# An antibody Fv against a DUF4160 domain-containing protein

Target, a DUF4160 domain-containing protein: MGKLVQIGNIIIRVYANDHLPPHFHIITPDADALVDIATLEILKGKLPRKAEEAALEWAAQNRKLIAAEWNRTNPRFPIA

Starting Fv, numbered sequentially along each chain: VH: QVQLQESGPGLVKPSETLSLTCTVSGFTISDDEGHWVRQAPGKGLEWLGVIDPNGETVYNTPFTSRLTISVDTSKNQFSLKLSSVTAADTAVYYCARSNISSLDHWGQGTLVTVSS VL: EIVLTQSPDFQSVTPKEKVTITCRASQSVEELLHWYQQKPDQSPKLLIKHASLLVSGIPSRFSGSGSGTDFTLTINSLEAEDAATYYCQQNYGGQYTFGQGTKLEIK

The two are predicted to dock like this:
């Protein structure tokens, strides 16, 4: 599972048994990025501006969903 | 405009150390991970290892005793040293960049022949 | 170690045909599986990442599917320029491995 949403050709997802800090992936045809769930800051990677804006806007409205999916797939590193 | 270019000797004697450098342009190595992949003549791709900008490495398990990958961010370069080579190490050596998970840019490759 | 096994090793195909190449992982890699094309005397080129996402600039006749252990690369209407060797690659758990390759030739 782990896929949270698809916005056109942008995929937002978590992967199981991933590393700290708690993060999700934004995946686009041009590039990927890792985003900190707590701060919504990009930890790694660079995205096209429009893709970044769309993905982070969705993420800001869906923090609880993202945290719940991280907890389900990464039970060693739960978010409170 | 992202480019990677391998450089180093094309001929190495058995038991010696194979040494290659990858020079990167069009991006700074501080944002991405550098990989070495090789391909023996007529064979498939074999991943050797990866280094991040902080110098942290992961090596393919069979190579852990012979392989060293290093990075020099000030020169936008990363390097490969493979010790104690034999004829089985003859291959085209590629450097490549990953952004998170996939190898999206590759150098043109350089043939290294191990021969007496 | 996660082993990727491709099928077939070799296929001779006619232009405009649909071509299917499979990649099977020895254990689940979720969707951390990527496809590359390598033409003779050239470097590999990334086609598809995360099992199914087409990379910018790659023709839409290429597609990928699968999750877990079973993955497929499809070329819906083969063109002569698609003659190449195709590799799958995974990076689950921090190790990177490639499949053995599938060579496509044009009849």
């Amino acid at each position: 599972m782990g896929k949270l949403v698809q916005i056109g050709n942008i995929i937002i997802r978590v992967y199981a048994n991933d590393h700290l800090p708690p993060h999700f992936h934004i995946i686009t045809p041009d590039a990927d990025a890792l985003v900190d769930i707590a701060t919504l800051e990009i930890l790694k990677g660079k995205l096209p501006r429009k893709a970044e804006e769309a993905a982070l806007e969705w993420a800001a409205q869906n923090r609880k969903l993202i945290a719940a999916e991280w907890n389900r797939t990464n039970p060693r590193f739960p978010i409170a | 405009q992202v480019q990677l270019q391998e450089s180093g000797p094309g001929l190495v004697k058995p038991s010696e150390t194979l040494s290659l450098t990858c020079t990167v342009s069009g991006f700074t190595i501080s944002d991405d991970e550098g990989h070495w992949v090789r391909q023996a003549p007529g064979k498939g791709l074999e991943w050797l290892g990866v280094i991040d900008p902080n110098g942290e490495t992961v090596y393919n398990t069979p190579f852990t005793s012979r392989l060293t990958i290093s990075v020099d961010t000030s020169k936008n370069q990363f390097s490969l040293k493979l010790s104690s080579v034999t004829a089985a190490d003859t291959a085209v050596y590629y450097c490549a960049r990953s952004n998170i998970s996939s190898l999206d840019h590759w150098g043109q490759g350089t043939l290294v022949t191990v021969s007496s | 170690e996660i082993v990727l096994t491709q099928s077939p090793d070799f296929q001779s195909v006619t232009p405009k045909e649909k071509v299917t190449i499979t990649c099977r992982a020895s254990q689940s890699v979720e969707e951390l599986l990527h496809w590359y094309q390598q033409k003779p005397d050239q470097s590999p080129k990334l086609l598809i990442k995360h099992a199914s996402l087409l990379v910018s600039g790659i023709p839409s006749r290429f597609s990928g599917s699968g999750s877990g252990t079973d993955f497929t690369l499809t070329i819906n209407s083969l063109e002569a320029e698609d003659a190449a060797t195709y590799y799958c690659q995974q990076n689950y758990g921090g190790q990177y491995t490639f499949g053995q390759g599938t060579k496509l030739e044009i009849k």

All structures and binding effects here are computed predictions, and experiments might show something different.

## The VL loops and their VH partners

The VL p.Glu30Met and VL p.Val55Glu variant shows greatly reduced predicted binding relative to the starting design, our initial baseline. VL Glu30 lies against target Tyr15 and Ala16 and hydrogen-bonds to the latter's backbone, while VL Val55 only grazes target Pro29. Methionine is poorly suited to that hydrogen bond, but the variant cannot be placed reliably, so the cause is uncertain.

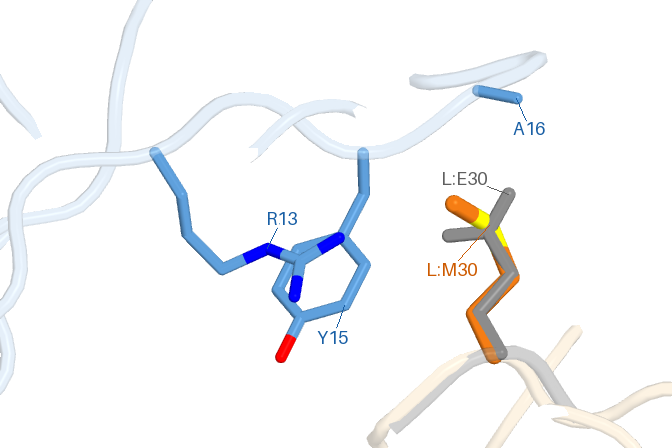
VL p.Glu30Met laid onto the baseline pose, with the old side chain gray, the new one orange, and target Arg13, Tyr15 and Ala16 blue. These views use one predicted model apiece and draw its polar contacts as dashes; the discussion ignores those that don't recur across predictions.

The binder bearing VH p.Ser101Arg and VL p.Leu53Ile is predicted to fall far below the baseline. VH Ser101 brushes target Asp32, whereas arginine forms a salt bridge with target Asp18. At VL 53, isoleucine keeps target Ile27 but trades Thr28 and Pro29 for Ile11. A new salt bridge is thus no guarantee of progress.

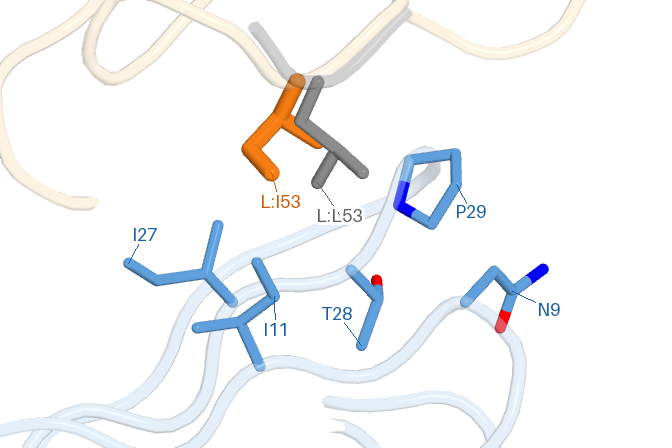
VL p.Leu53Ile with target Asn9, Ile11, Ile27, Thr28 and Pro29.

When VH p.Asn99Leu and VL p.Leu32Ile are introduced, modelled binding is greatly weakened. VH Asn99 hydrogen-bonds to the backbone of target Asp32; leucine's side chain cannot, and rests against target Gly45. VL 32 still meets target Tyr15, but VL His50 loses its packing there and VL Ser56 its backbone hydrogen bond to target Pro29, suggesting a wider disturbance.

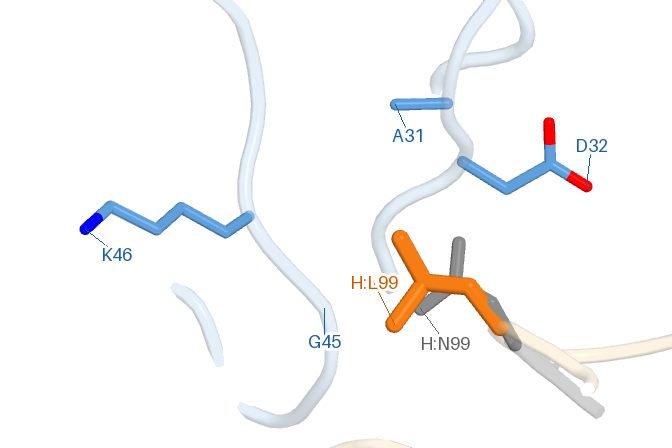
VH p.Asn99Leu with target Ala31, Asp32, Gly45 and Lys46.

With VH p.Glu33Gln and VL p.Leu32Ile, predicted binding suffers badly. Neutral glutamine gives up the salt bridge from VH Glu33 to target Lys44. The pose shifts: VL 32 moves from target Tyr15 to Arg13, and VL Glu30 loses its hydrogen bond to target Ala16. The charge pair may help position the Fv, though neither substitution is tested alone.

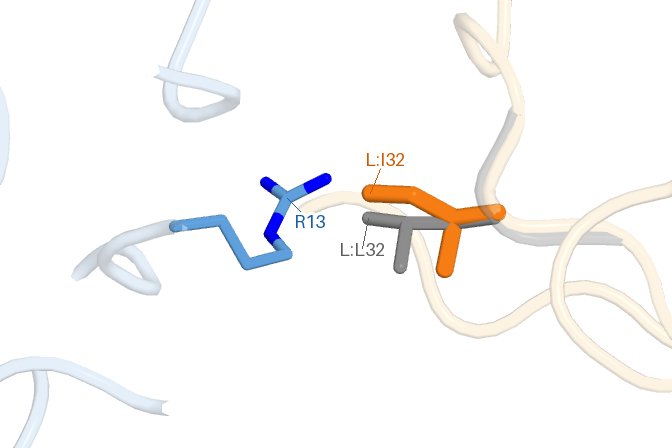
VL p.Leu32Ile with target Arg13, the old binder laid onto the new pose.

The VL p.Lys49Tyr and VL p.Val55Gly variant is judged far worse than the baseline in computed binding. VL Lys49, although a framework residue, hydrogen-bonds to the backbone of target Thr28, contacts Pro29 and pairs with Asp32. Tyrosine lacks its charge, and glycine may loosen the loop, but no dependable pose emerges to support either idea.

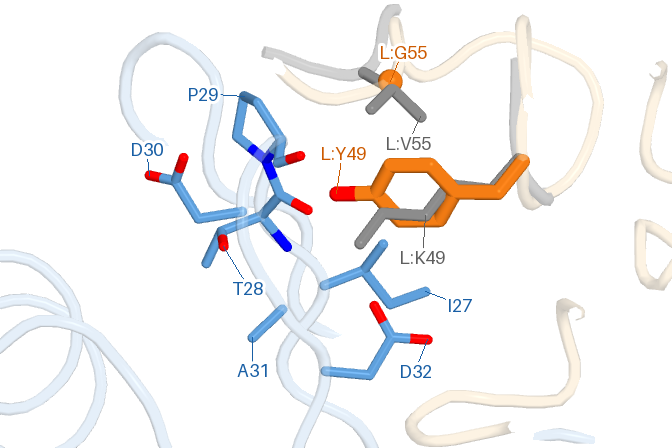
VL p.Lys49Tyr and p.Val55Gly laid onto the baseline pose, with target Ile27 through Asp32.

## In and around CDR-H3 and CDR-L1

For VH p.Pro53Leu with VH p.Ser101Thr, the predicted effect on binding is favorable, and this variant becomes the baseline. VH 53 has no stable target contact before or after, and threonine, like serine, only skims target Asp32. VL Tyr92 gains a hydrogen bond to target Asn17, but the substituted residues' own contacts do not explain the gain.

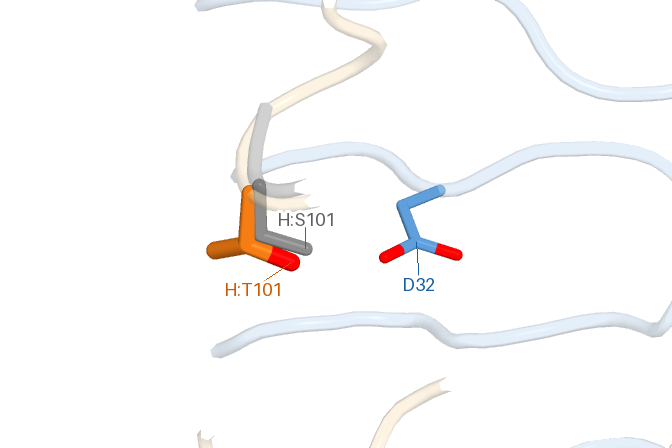
VH p.Ser101Thr with target Asp32.

The VL p.Leu32Gln and VL p.Ser56Asn variant shows essentially unchanged predicted binding, so the baseline stays. Glutamine sits against target Tyr15 as leucine does, and asparagine preserves the hydrogen bonds to target Pro29 and Asp30. The Pro29 bond joins two backbones, which may help explain the tolerance.

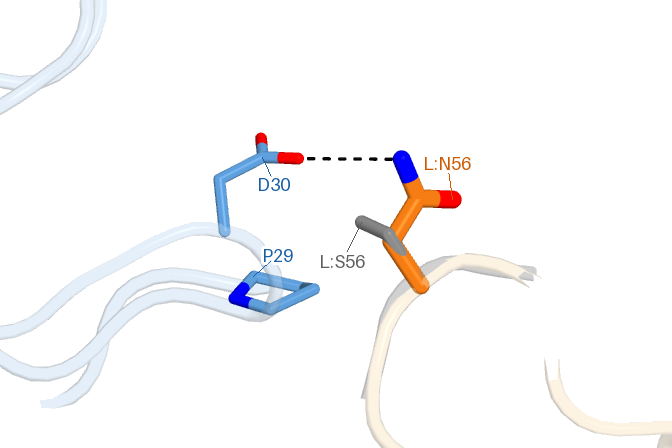
VL p.Ser56Asn with target Pro29 and Asp30.

The binder bearing VL p.Glu31Ile and VL p.Leu32Ile is expected to underperform the baseline by a wide margin. In the baseline, VL Glu31 forms a salt bridge with target Arg13, and VL Leu32 contacts target Tyr15. Removing the arginine's acidic partner is plausibly costly, although the variant's pose is too uncertain to interpret.

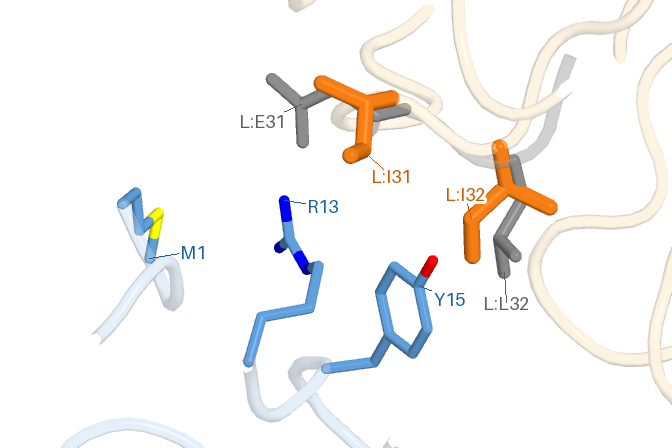
VL p.Glu31Ile and p.Leu32Ile with target Met1, Arg13 and Tyr15.

When VH p.Asn99Phe and VL p.Glu30Leu are introduced, computed binding weakens sharply. The original side chains hydrogen-bond to the target backbone at Asp32 and Ala16, respectively. No trustworthy pose results, but hydrophobic replacements would probably leave those polar backbone groups without partners.

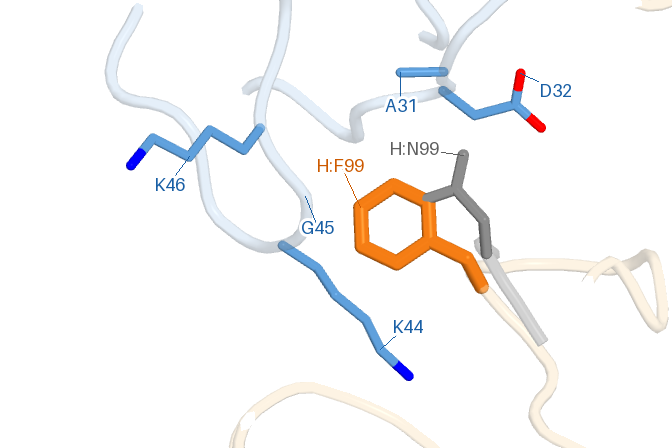
VH p.Asn99Phe with target Ala31, Asp32 and Lys44 through Lys46.

With VH p.Asn99Gln and VL p.Glu31Asp, predicted binding improves, and both substitutions join the baseline. Glutamine loses the bond to target Asp32's backbone and makes only glancing contacts. The shorter aspartate keeps the salt bridge to target Arg13 while adding packing and a hydrogen bond with target Tyr15.

Elsewhere, VL Glu30 now pairs with target Arg13 and VH Thr101 hydrogen-bonds to target Asp32, while VL Ser56 switches its backbone bond from target Pro29 to Asp30. This polar network may outweigh some packing lost by VL Glu30 and His50.

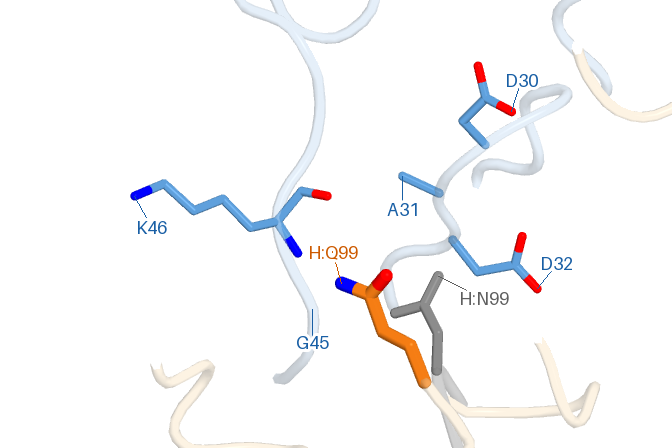
VH p.Asn99Gln with target Asp30, Ala31, Asp32, Gly45 and Lys46.

## Around target Tyr15 and Asp32

The VH p.Ile100Met and VL p.Leu32Phe variant is judged far worse than the baseline in modelled binding. Methionine retains isoleucine's contacts with target Asp32, Leu34 and Lys44 but loses Ala33, and phenylalanine still meets target Tyr15. Target Arg13 loses its salt bridge to VL Glu30 and its packing with VL Asp31, perhaps because the bulkier ring displaces its loop neighbors.

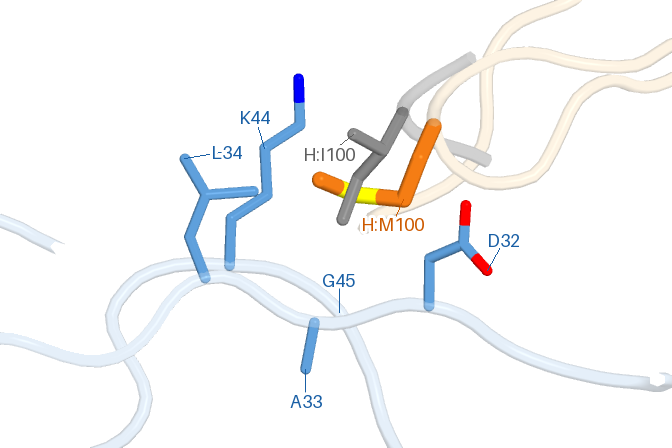
VH p.Ile100Met with target Asp32, Ala33, Leu34, Lys44 and Gly45.

For VH p.Asp31Tyr with VL p.His50Met, the predicted effect on binding is strongly unfavorable. VH Asp31 rests against target Lys44, which tyrosine scarcely reaches. Methionine contacts target Tyr15 and Ile27 but lacks histidine's hydrogen bonds to Tyr15 and Asp32, and VL Glu30 loses its bond to target Ala16. Packing alone seems a poor replacement for these polar contacts.

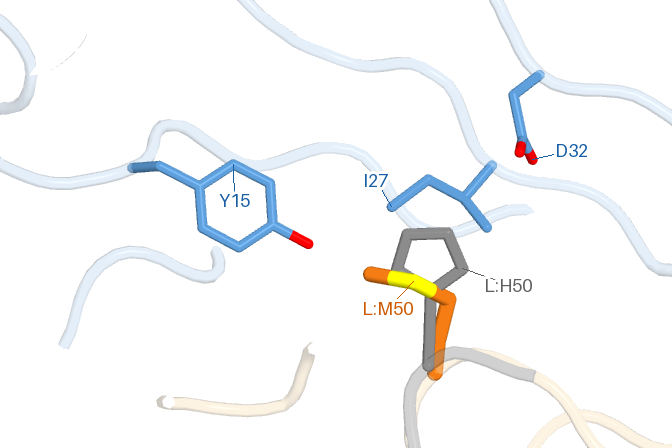
VL p.His50Met with target Tyr15, Ile27 and Asp32.

The VH p.Ile100Val and VL p.Asp31Glu variant shows greatly reduced predicted binding. Valine touches the same target residues as isoleucine. Restoring glutamate keeps the salt bridge to target Arg13 but forfeits packing against it, along with the contacts to target Tyr15. Despite gains elsewhere, the acid's length appears to matter here.

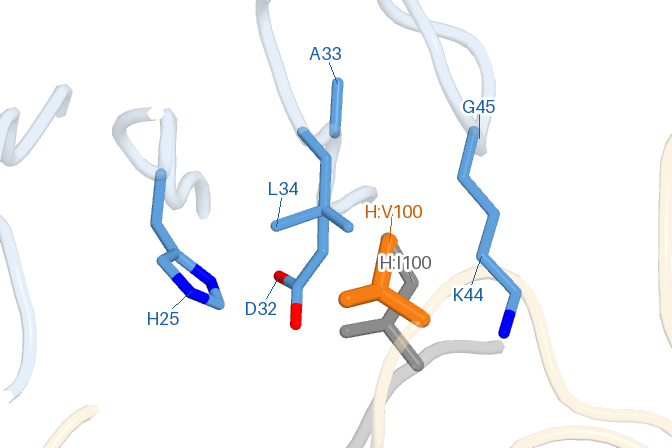
VH p.Ile100Val with target His25, Asp32 through Leu34, Lys44 and Gly45.

The binder bearing VL p.Glu30Gln and VL p.His50Met is predicted to trail far behind the baseline. Glutamine preserves the bond to target Ala16's backbone but cannot form the salt bridge with target Arg13. Methionine keeps target Ile27 while again dropping the hydrogen bonds to Tyr15 and Asp32. Either loss could be responsible.

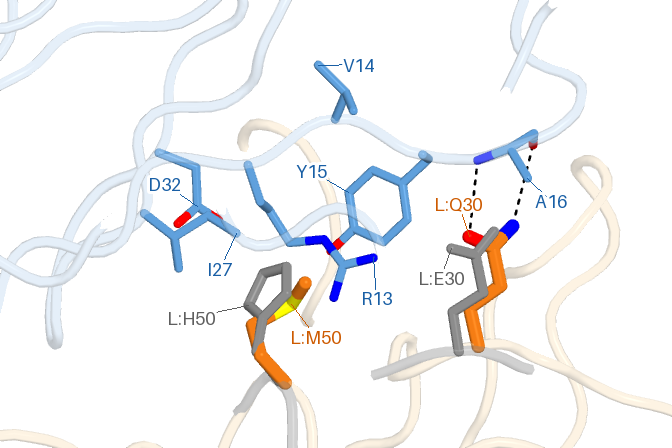
VL p.Glu30Gln and p.His50Met with target Arg13 through Ala16, Ile27 and Asp32.

## The target loops at Ala16, Asp30 and Lys44

When VH p.Glu33Asp and VL p.Tyr92Lys are introduced, modelled binding improves, giving a new baseline. Aspartate maintains the salt bridge to target Lys44. VL Tyr92 by now only brushes target Ala16 and Asn17, whereas the flexible lysine hydrogen-bonds to the Ala16 backbone. That bond may contribute, but its effect cannot be separated from shortening the acid.

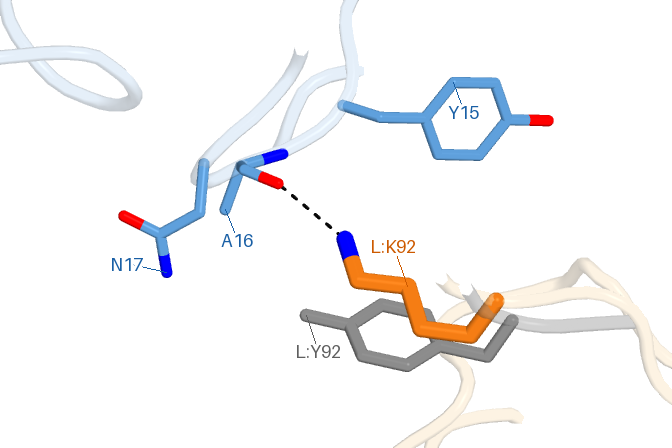
VL p.Tyr92Lys with target Tyr15, Ala16 and Asn17.

With VH p.Ile100Val and VL p.Val29Ile, predicted binding is about the same, and neither is kept. Valine retains target Asp32 and Leu34 and exchanges Lys44 for Ala33, while VH Gln99 gains a bond to target Asp32's backbone. VL 29 has no lasting target contact either way. This suggests that the earlier valine variant suffers mainly from VL p.Asp31Glu, although the backgrounds differ.

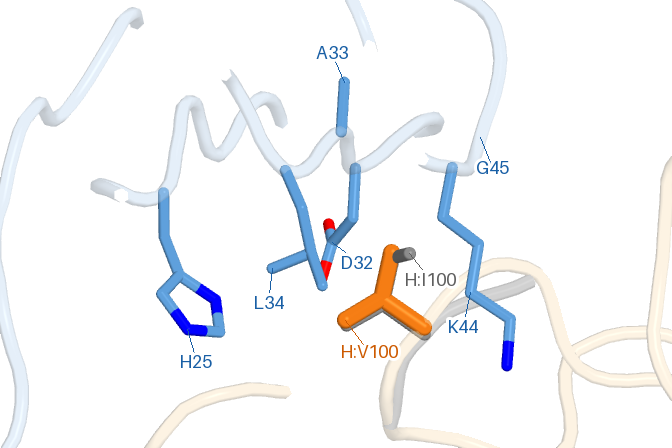
VH p.Ile100Val with target His25, Asp32 through Leu34, Lys44 and Gly45.

The VL p.Leu32Tyr and VL p.Ser56Gly variant is judged far worse than the baseline in computed binding. Glycine keeps the backbone bond to target Asp30 but lacks serine's hydrogen-bonding hydroxyl. Tyrosine still meets target Tyr15, yet the same target Arg13 contacts vanish as with phenylalanine, again suggesting crowding. VH Thr101 also loses its bond to target Asp32.

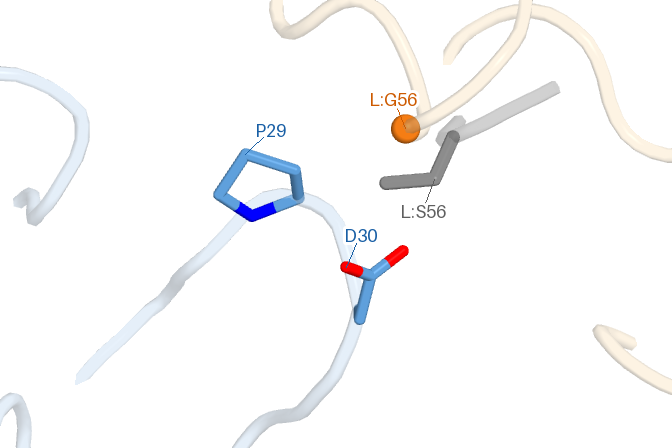
VL p.Ser56Gly with target Pro29 and Asp30.

## The whole interface

The best design overall: VH: QVQLQESGPGLVKPSETLSLTCTVSGFTISDDDGHWVRQAPGKGLEWLGVIDLNGETVYNTPFTSRLTISVDTSKNQFSLKLSSVTAADTAVYYCARSQITSLDHWGQGTLVTVSS VL: EIVLTQSPDFQSVTPKEKVTITCRASQSVEDLLHWYQQKPDQSPKLLIKHASLLVSGIPSRFSGSGSGTDFTLTINSLEAEDAATYYCQQNKGGQYTFGQGTKLEIK

It carries VH p.Glu33Asp, p.Pro53Leu, p.Asn99Gln and p.Ser101Thr, with VL p.Glu31Asp and p.Tyr92Lys. Its predicted binding is far better than the starting design's, and its interface is modelled with confidence.

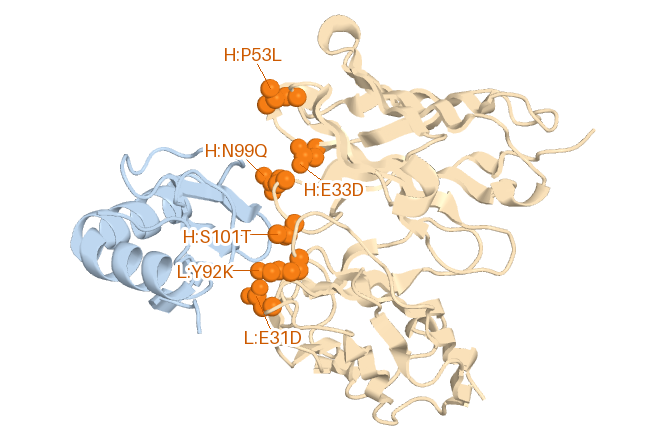
The final complex, with the target pale blue, the binder pale orange and side chains that differ from the start as orange spheres.

The predictions favor acids facing the target's basic residues: VL Glu30 and the short VL Asp31 at Arg13, VH Asp33 at Lys44, and VH Asp31 at Lys46. They favor positive or hydrogen-bonding partners for the target's acids, with VL Lys49, VL His50 and VH Thr101 around Asp32, and serine or asparagine at VL 56 beside Asp30. VL Glu30 and Lys92 engage the backbone of target Ala16.

For packing, they favor medium-sized side chains: isoleucine or possibly valine at VH 100 against target Leu34, leucine at VL 53 against target Ile27, and leucine or glutamine at VL 32 against target Tyr15.

They argue against neutralizing the charge pairs, placing hydrophobic residues at VH 99 or VL 30, 31 and 50, and putting isoleucine or an aromatic ring at VL 32. Because every variant pairs two substitutions, each single-position preference remains an inference.